# Side-chain changes in an antibody Fv against a winged helix protein

The target is a winged helix DNA-binding domain-containing protein from Actinomycetes.

Target sequence: MGHLRPGLDGGVGDRGAAVLRGRLDEAARMSHPRHDLDPIVHTPARFSILALLAAVDRAEFRLVRDTVELSDSALSQHLTTLEKADYVTVRKTQTGRRTTTWIALTRKGRTAFTRHVEILNQIANTDPPAQRAG

Starting Fv, numbered sequentially along each chain: VH: QVQLQQSAAELARPGASVKMSCKASGYNFILLVIHWIKQRPGQGLEWIGYILALLDKTEYNQKFRDKTTLTADKSSSTAYMQLSSLTSEDSAVYYCARFFGWEPGSQYWGQGTLVTVSA VL: QAVVTQESALTTSPGETVTLTCRSSTGAVPDDFQANWVQEKPDHLFTGLIGGTTNRAPGVPARFSGSLIGDKAALTITGAQTEDEAIYFCALRYQLRYVFGGGTKLTVL

Modelled complex:
């Protein structure tokens, strides 16, 4: 159980950071922008879920599942993670015997998604900061 | 603000096809759900279908499934609707619309494209 | 396939409160649907009023409100004004699909 590999992954970061730091000095003086990435948002599935919810006010579970191409169980696990972060709300309604699960983006979730896109742009472009929303 | 600019009026003969456009601006196009709506003179509104360009996902009102084709061009931020096998019943104004934005209750309508089918 | 029903016409007077209703032929309203309300004025001038059943669009006067009344969606105009004379369409949304009602012609005399 004492197996740790902390330093090897940082080696590329050290050499790359020196070269990249020279180009980012004015934009990211305190730290590299990657450290501000939200790990809850920064997965392919959760990013895609949030992008869809930003496009629609709310969506039924089946619509999210089919659009993002997830299994029921995978989507449920991602929604649990997003709900715990207060990035989405999950509400159930009952009509007769049918239960419908509705998913909506919270204000906190919308802010987190928008911020995450801004950080991705900073990393991808390595330009001085542009005017940012928010 | 999302803005939806539609193409000019079309005059067509029965049996022909027309293709109209809806150019979106003011938001990331691939994240817009673009709806299409038909209004015949003196009639109500009929929902035709939608396209979500992110995934090339479409759904159609069953009534229009064999009449319409919805496509999108991501590079030009433009959605298209093609009407085939035109009849006089297809003479109408056709709207593209975005019923949702990131503000609750927001709706954005294009100005409409008039299609006239006459012999 | 759902049919959405609205009153064909209603008449009111300036200052009065009027309520327009919107009903689905299916049993899925109101829990499974969201109602949108759209105003049409002459020359096909469409203005979105209400989305998500209750949410007023930006810039829409506060006299317009959306609600559920029983199994129907409702648009209430509190203190109607002469410029509110228009056709009002309800659209019921299920997921990303919509069904429009026939529209209500509101006359303000």
């Amino acid at each position: 159980m004492g197996h740790l590999r902390p330093g090897l992954d940082g080696g590329v970061g050290d050499r790359g950071a020196a070269v990249l730091r020279g180009r980012l000095d004015e934009a990211a003086r305190m730290s590299h922008p990657r450290h501000d990435l939200d790990p809850i948002v920064h997965t392919p599935a959760r990013f895609s879920i949030l992008a869809l919810l930003a496009a629609v006010d709310r969506a039924e579970f089946r619509l999210v599942r089919d659009t993002v191409e997830l299994s029921d169980s995978a989507l449920s696990q991602h929604l649990t993670t997003l709900e715990k972060a207060d990035y989405v709300t999950v509400r159930k309604t009952q009509t007769g015997r049918r239960t419908t699960t509705w998913i909506a983006l919270t204000r906190k979730g919308r802010t987190a998604f928008t911020r995450h896109v801004e950080i991705l742009n900073q990393i991808a472009n390595t330009d001085p900061p542009a005017q940012r929303a928010g | 603000q999302v803005q939806l600019q539609q193409s000019a009026a079309e005059l067509a003969r029965p049996g022909a096809s027309v293709k109209m456009s809806c150019k979106a601006s003011g938001y990331n196009f691939i994240l817009l759900v673009i709806h299409w709506i038909k209004q015949r003179p003196g009639q109500g509104l009929e929902w035709i279908g939608y396209i979500l360009a992110l995934l090339d996902k479409t759904e159609y009102n069953q009534k229009f499934r064999d009449k319409t084709t919805l496509t999108a061009d991501k590079s030009s931020s433009t959605a298209y609707m093609q009407l085939s096998s035109l009849t006089s019943e297809d003479s109408a104004v056709y709207y593209c619309a975005r019923f949702f934005g990131w503000e609750p209750g927001s709706q954005y309508w294009g100005q409409g494209t008039l299609v006239t089918v006459s012999a | 396939q759902a049919v959405v029903t609205q009153e064909s016409a209603l008449t009111t007077s300036p200052g009065e409160t009027v309520t327009l209703t919107c009903r689905s032929s299916t049993g899925a309203v109101p829990d499974d649907f969201q109602a949108n309300w759209v105003q049409e004025k002459p020359d096909h001038l469409f203005t979105g009023l209400i989305g998500g059943t209750t949410n007023r669009a930006p810039g829409v006067p506060a006299r317009f409100s959306g609600s559920l009344i029983g199994d129907k969606a409702a648009l209430t105009i509190t203190g109607a004004q002469t410029e509110d004379e228009a056709i009002y369409f309800c659209a019921l949304r299920y997921q990303l699909r919509y069904v429009f009602g026939g529209g209500t012609k509101l006359t303000v005399l």

All structures and binding effects are predicted from modelled interfaces, not measured.

## 1. Heavy-chain Phe100→Pro, light-chain Tyr94→His

Computationally, this mutant binds comparably to the starting design, which remains the parent. Proline gives up Phe100's packing against target Asp57, while histidine grazes target Glu60 instead of Arg62. Hydrogen bonds from heavy-chain Arg98 to the target Ala55 backbone and from light-chain Gln95 to Glu60 also disappear. The contacts do not explain why these losses are tolerated.

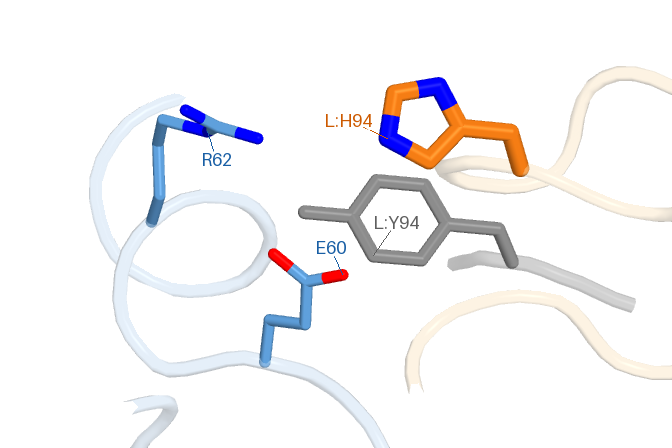
Light-chain Tyr94→His near target Glu60 and Arg62, with the old side chain gray, the new one orange and the target blue. Each close-up shows one of several predicted models, with close polar atoms joined by dashes; the description keeps to bonds found in a majority of the models.

## 2. Heavy-chain Leu55→Asp

Under this mutation, interaction with the target is predicted to be strongly disfavoured. Leu55, in CDR-H2, packs against target Thr67, whereas the mutant cannot be placed reliably. Burying a carboxylate in place of a hydrocarbon probably costs too much desolvation.

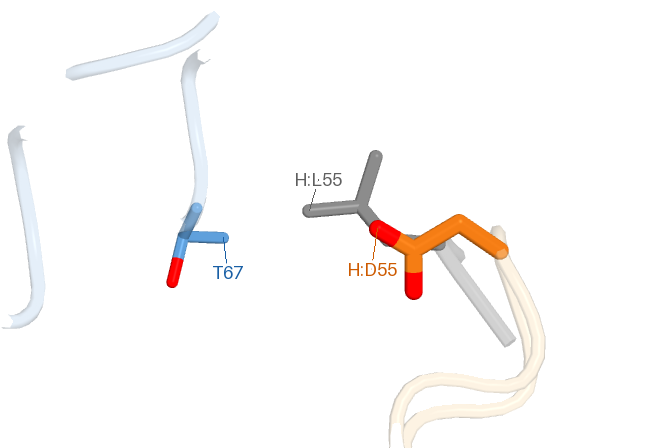
Heavy-chain Leu55→Asp, overlaid on the parent's pose, beside target Thr67.

## 3. Light-chain Asp32→Asn and Gln95→Ile

These mutations are predicted to reduce affinity sharply, leaving no dependable binding mode. In the parent, Asp32 only brushes target Thr93, Thr95, Thr100 and Trp102, while Gln95 hydrogen-bonds to target Glu60 and rests against Leu63. Isoleucine cannot make that bond, but the lost aspartate charge may also matter.

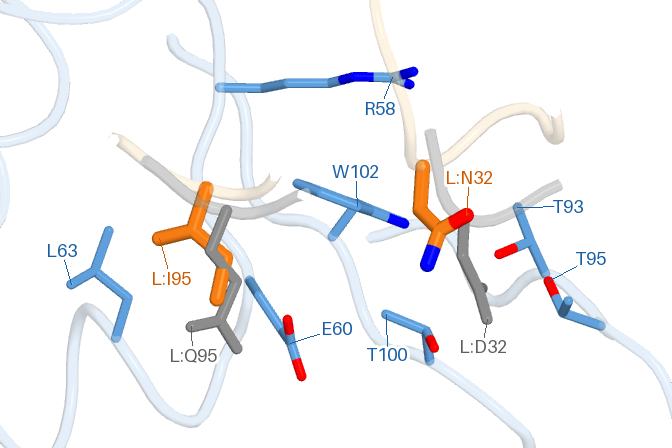
Light-chain Asp32→Asn and Gln95→Ile with target Glu60, Leu63, Thr93 and Trp102.

## 4. Heavy-chain Leu54→Ile, light-chain Tyr94→Trp

This mutant's modelled binding compares favourably with the parent's, and both mutations are carried forward. Leu54 has no stable contact, but Ile54 packs on target Ala51, and heavy-chain Leu55 gains target Leu52. Tryptophan, like tyrosine, only skims target Arg62, and light-chain Gln95 stops packing on Glu60. A closer nonpolar fit to the target helix is plausible, although neither mutation is tested alone.

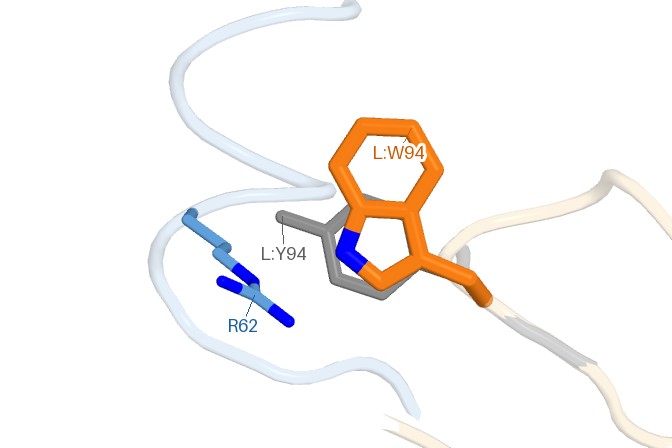
Light-chain Tyr94→Trp near target Arg62, with the old binder overlaid on the new pose.

## 5. Heavy-chain Val33→Arg and Leu52→Met

With this pair, the predicted interaction is heavily disfavoured, and no credible pose emerges. In the parent, Val33 lies at the edge of target Ala55 and Val56, and Leu52 packs on Ala55. This nonpolar patch may accommodate neither a long, charged arginine nor a differently shaped methionine.

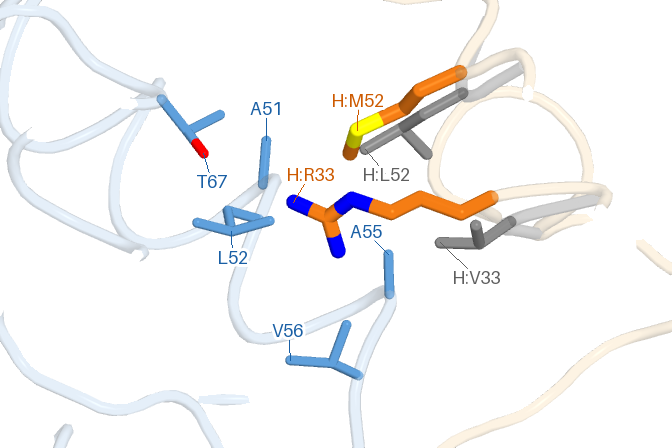
Heavy-chain Val33→Arg and Leu52→Met, overlaid on the parent's pose, near target Leu52, Ala55 and Val56.

## 6. Heavy-chain Leu52→Ile

This mutation is expected to lower affinity greatly. Leucine's packing on target Ala55 gives way to a glancing contact with target Leu52. The side chains are isomers, so shape probably matters here: isoleucine branches nearer the backbone and may fit the helix less well.

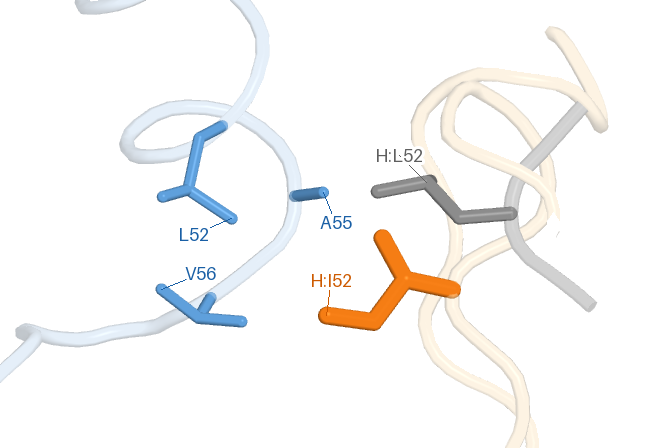
Heavy-chain Leu52→Ile beside target Leu52, Ala55 and Val56.

## 7. Light-chain Arg93→Gln

Computationally, the mutant binds less well than the parent. Arg93, in CDR-L3, hydrogen-bonds to the target Arg58 backbone in the starting design but only grazes that residue in the current parent. Glutamine makes no lasting contact. So small a loss does not readily explain the decline.

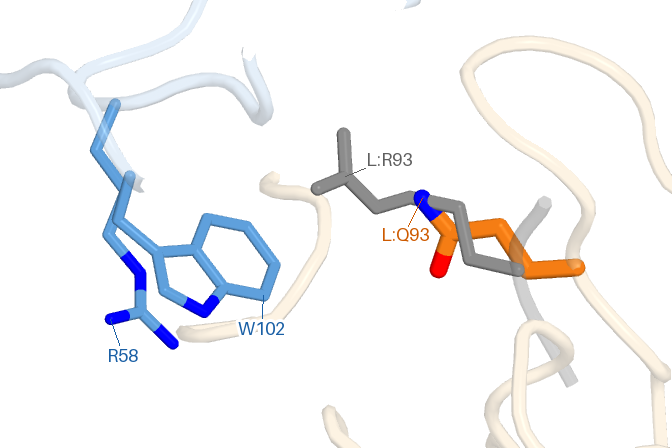
Light-chain Arg93→Gln with target Arg58 and Trp102.

## 8. Heavy-chain Leu55→Ile, light-chain Gly52→Asp

Under these mutations, the modelled interaction is severely disfavoured, with no trustworthy pose. In the parent, Leu55 packs on target Ser48 and Leu52, while Gly52, in CDR-L2, makes no steady contact. Altered branching could spoil the helix packing, though replacing a flexible glycine with a charged residue could also contribute.

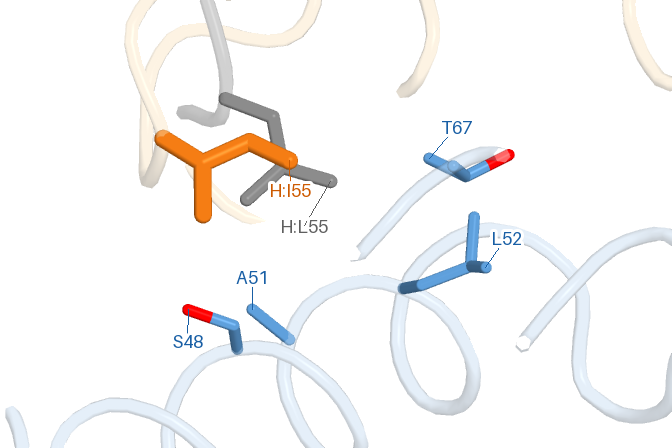
Heavy-chain Leu55→Ile near target Ser48, Ala51, Leu52 and Thr67.

## 9. Heavy-chain Glu103→Met, light-chain Gly52→Leu

This pair is predicted to roughly preserve affinity, and the parent is kept. Neither original residue engages the target consistently. Methionine now brushes target Asp57, leucine brushes target Arg58, and light-chain Asp31 gains packing on target Thr95. Nonpolar groups at the fringe of a charged loop probably bury too little surface to help.

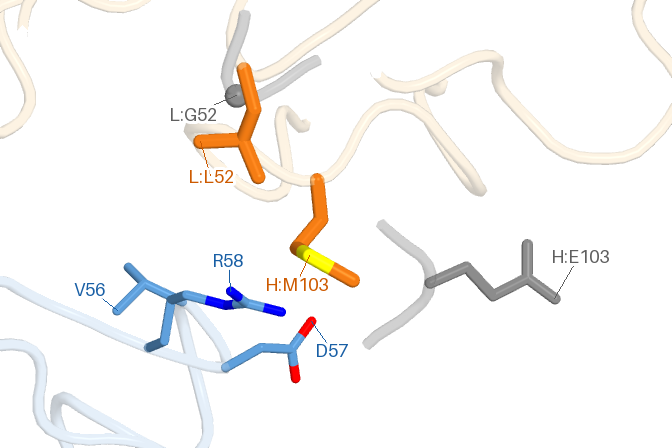
Heavy-chain Glu103→Met and light-chain Gly52→Leu near target Val56, Asp57 and Arg58.

## 10. Heavy-chain Trp102→Glu and Glu103→Arg

Computed binding for this CDR-H3 mutant is similar to that of the parent, which is retained. Position 102 trades packing on target Arg110 for a salt bridge with target Arg58. Both new residues form backbone hydrogen bonds with target Asp57, but Arg103 also approaches the like-charged Arg110. Repulsion and desolvation may cancel the polar gains.

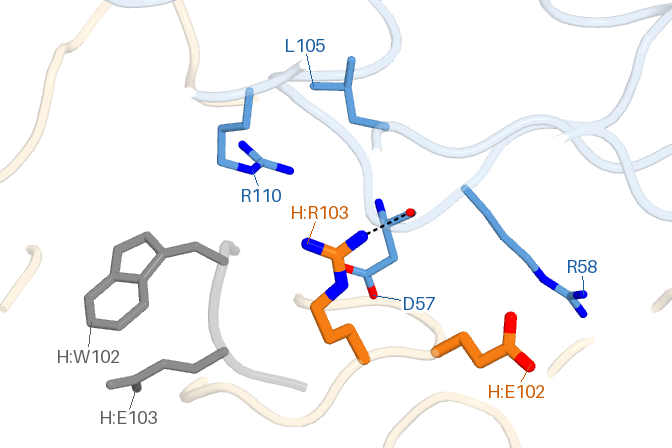
Heavy-chain Trp102→Glu and Glu103→Arg near target Asp57, Arg58 and Arg110, with the old binder overlaid on the new pose.

## 11. Heavy-chain Leu31→Phe, light-chain Asp31→Tyr

With these CDR1 mutations, interaction is predicted to be disfavoured. Phenylalanine keeps leucine's contact with target Phe113 and adds Val117. Tyrosine packs on target Thr93 and Trp102, whereas aspartate merely grazes Thr95. The extra packing leaves the decline unexplained.

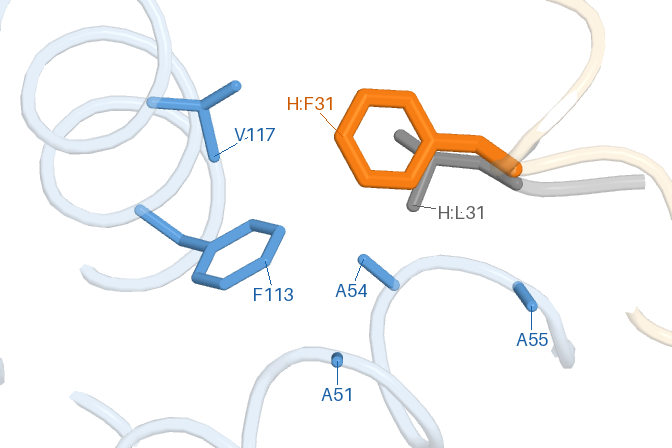
Heavy-chain Leu31→Phe near target Ala54, Phe113 and Val117.

## 12. Heavy-chain Ala53→Pro

This mutation is predicted to enhance affinity, and the mutant becomes the parent. Neither residue contacts the target steadily, but the pose shifts. Heavy-chain Leu52 gains packing on target Leu52, while heavy-chain Trp102 hydrogen-bonds to the target Ala54 backbone and packs on Thr114. Proline restricts backbone rotation and may hold CDR-H2 in a shape that suits the helix.

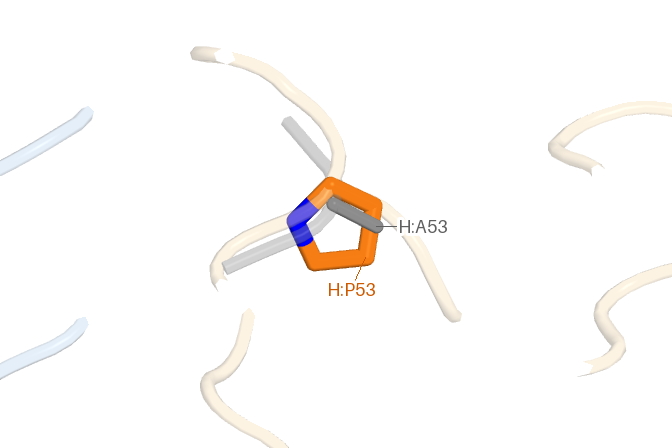
Heavy-chain Ala53→Pro, with no target residue near enough to draw.

## 13. Heavy-chain Gly26→Ser and Leu32→Phe

Computationally, this mutant binds far less well than the parent. Serine loses glycine's faint contact with target Ala133, and phenylalanine packs on target Ala55, which leucine only skims. The pose moves: heavy-chain Gly101 gains a backbone hydrogen bond with target Arg110, but heavy-chain Leu52, Leu55 and Trp102 lose interactions with target Ala55, Leu52 and Ala54, respectively. The ring may displace CDR-H2, although serine's part is unresolved.

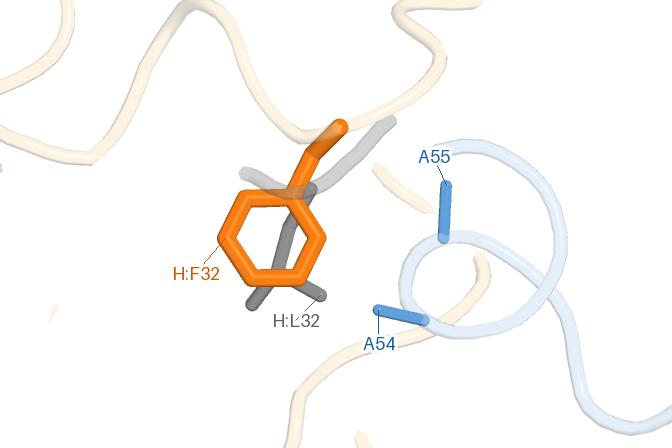
Heavy-chain Leu32→Phe beside target Ala54 and Ala55.

## 14. Heavy-chain Trp102→Pro, light-chain Arg93→Val

Under this pair, the predicted interaction is favoured, and both mutations are kept. Trp102's contacts with target Ala54, Arg110 and Thr114 vanish, as does the hydrogen bond that Arg93 makes to the target Arg58 backbone in this parent. Neither replacement touches the target steadily, so the contacts do not explain the gain. A stiffer CDR-H3 is one possibility.

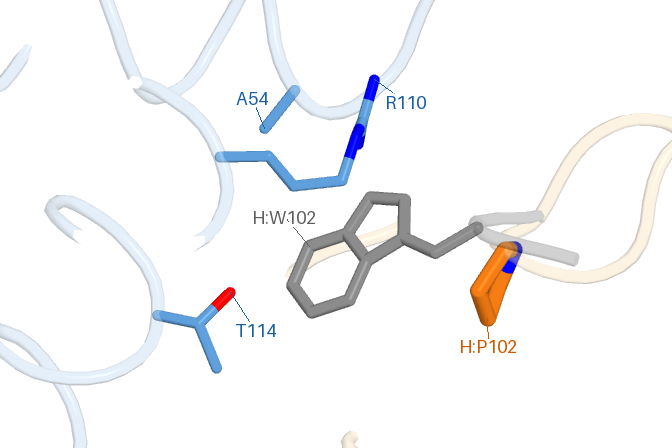
Heavy-chain Trp102→Pro with target Ala54, Arg110 and Thr114.

## 15. Heavy-chain Phe99→Leu and Gly101→Arg

These mutations are expected to reduce affinity substantially. Neither position has a stable target contact before or after. Light-chain Asp32 gains a salt bridge with target Arg58 and a hydrogen bond to Thr93, and light-chain Trp94 meets target Trp102, but light-chain Gln95 loses its bond to target Glu60. Mutant 1 tolerates that loss, so a change in CDR-H3 conformation may matter more.

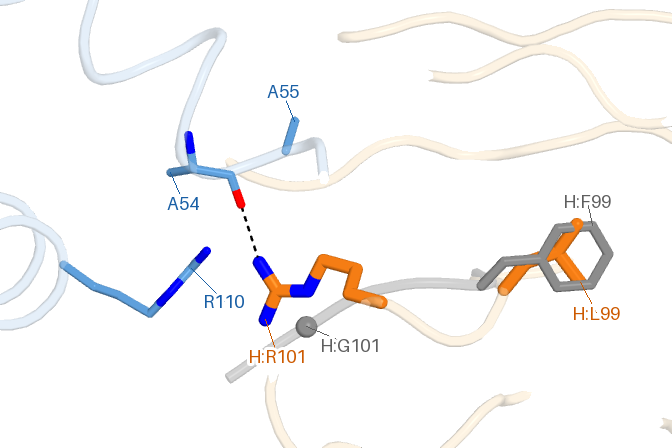
Heavy-chain Phe99→Leu and Gly101→Arg near target Ala54, Ala55 and Arg110, with the old binder overlaid on the new pose.

## What the predictions favour

Mutant 14 is the best design, with a confidently modelled interface and far better predicted binding than the start. It carries heavy-chain Ala53→Pro, Leu54→Ile and Trp102→Pro, and light-chain Arg93→Val and Tyr94→Trp.

Final Fv: VH: QVQLQQSAAELARPGASVKMSCKASGYNFILLVIHWIKQRPGQGLEWIGYILPILDKTEYNQKFRDKTTLTADKSSSTAYMQLSSLTSEDSAVYYCARFFGPEPGSQYWGQGTLVTVSA VL: QAVVTQESALTTSPGETVTLTCRSSTGAVPDDFQANWVQEKPDHLFTGLIGGTTNRAPGVPARFSGSLIGDKAALTITGAQTEDEAIYFCALVWQLRYVFGGGTKLTVL

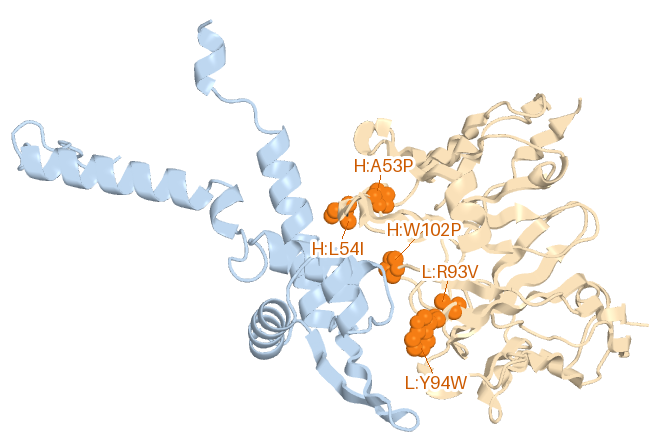
The final complex, with the target pale blue, the binder pale orange and side chains differing from the start as orange spheres.

The predictions favour precisely shaped aliphatic side chains against the target helix bearing Phe47, Ser48, Ala51, Leu52 and Ala55. Heavy-chain Leu52, Ile54 and Leu55 supply them, apparently supported by Pro53. Around this core, heavy-chain Leu31 packs on target Phe113, Lys57 on target Thr67, and Phe100 on target Ala55 to Asp57.

The adjoining target loop takes mainly polar light-chain partners. Gln34 hydrogen-bonds to target Asp57 and Gln95 to target Glu60, Asp31 makes a backbone hydrogen bond with target Arg58, and Leu96 covers target Val56.

The predictions disfavour aspartate at heavy-chain 55, isoleucine at heavy-chain 52 and glutamine at light-chain 93. Added bulk at heavy-chain 31 to 33 or 101 also warrants caution, although it is tested only in pairs. Extra salt bridges or aromatic contacts are no guarantee of better predicted binding.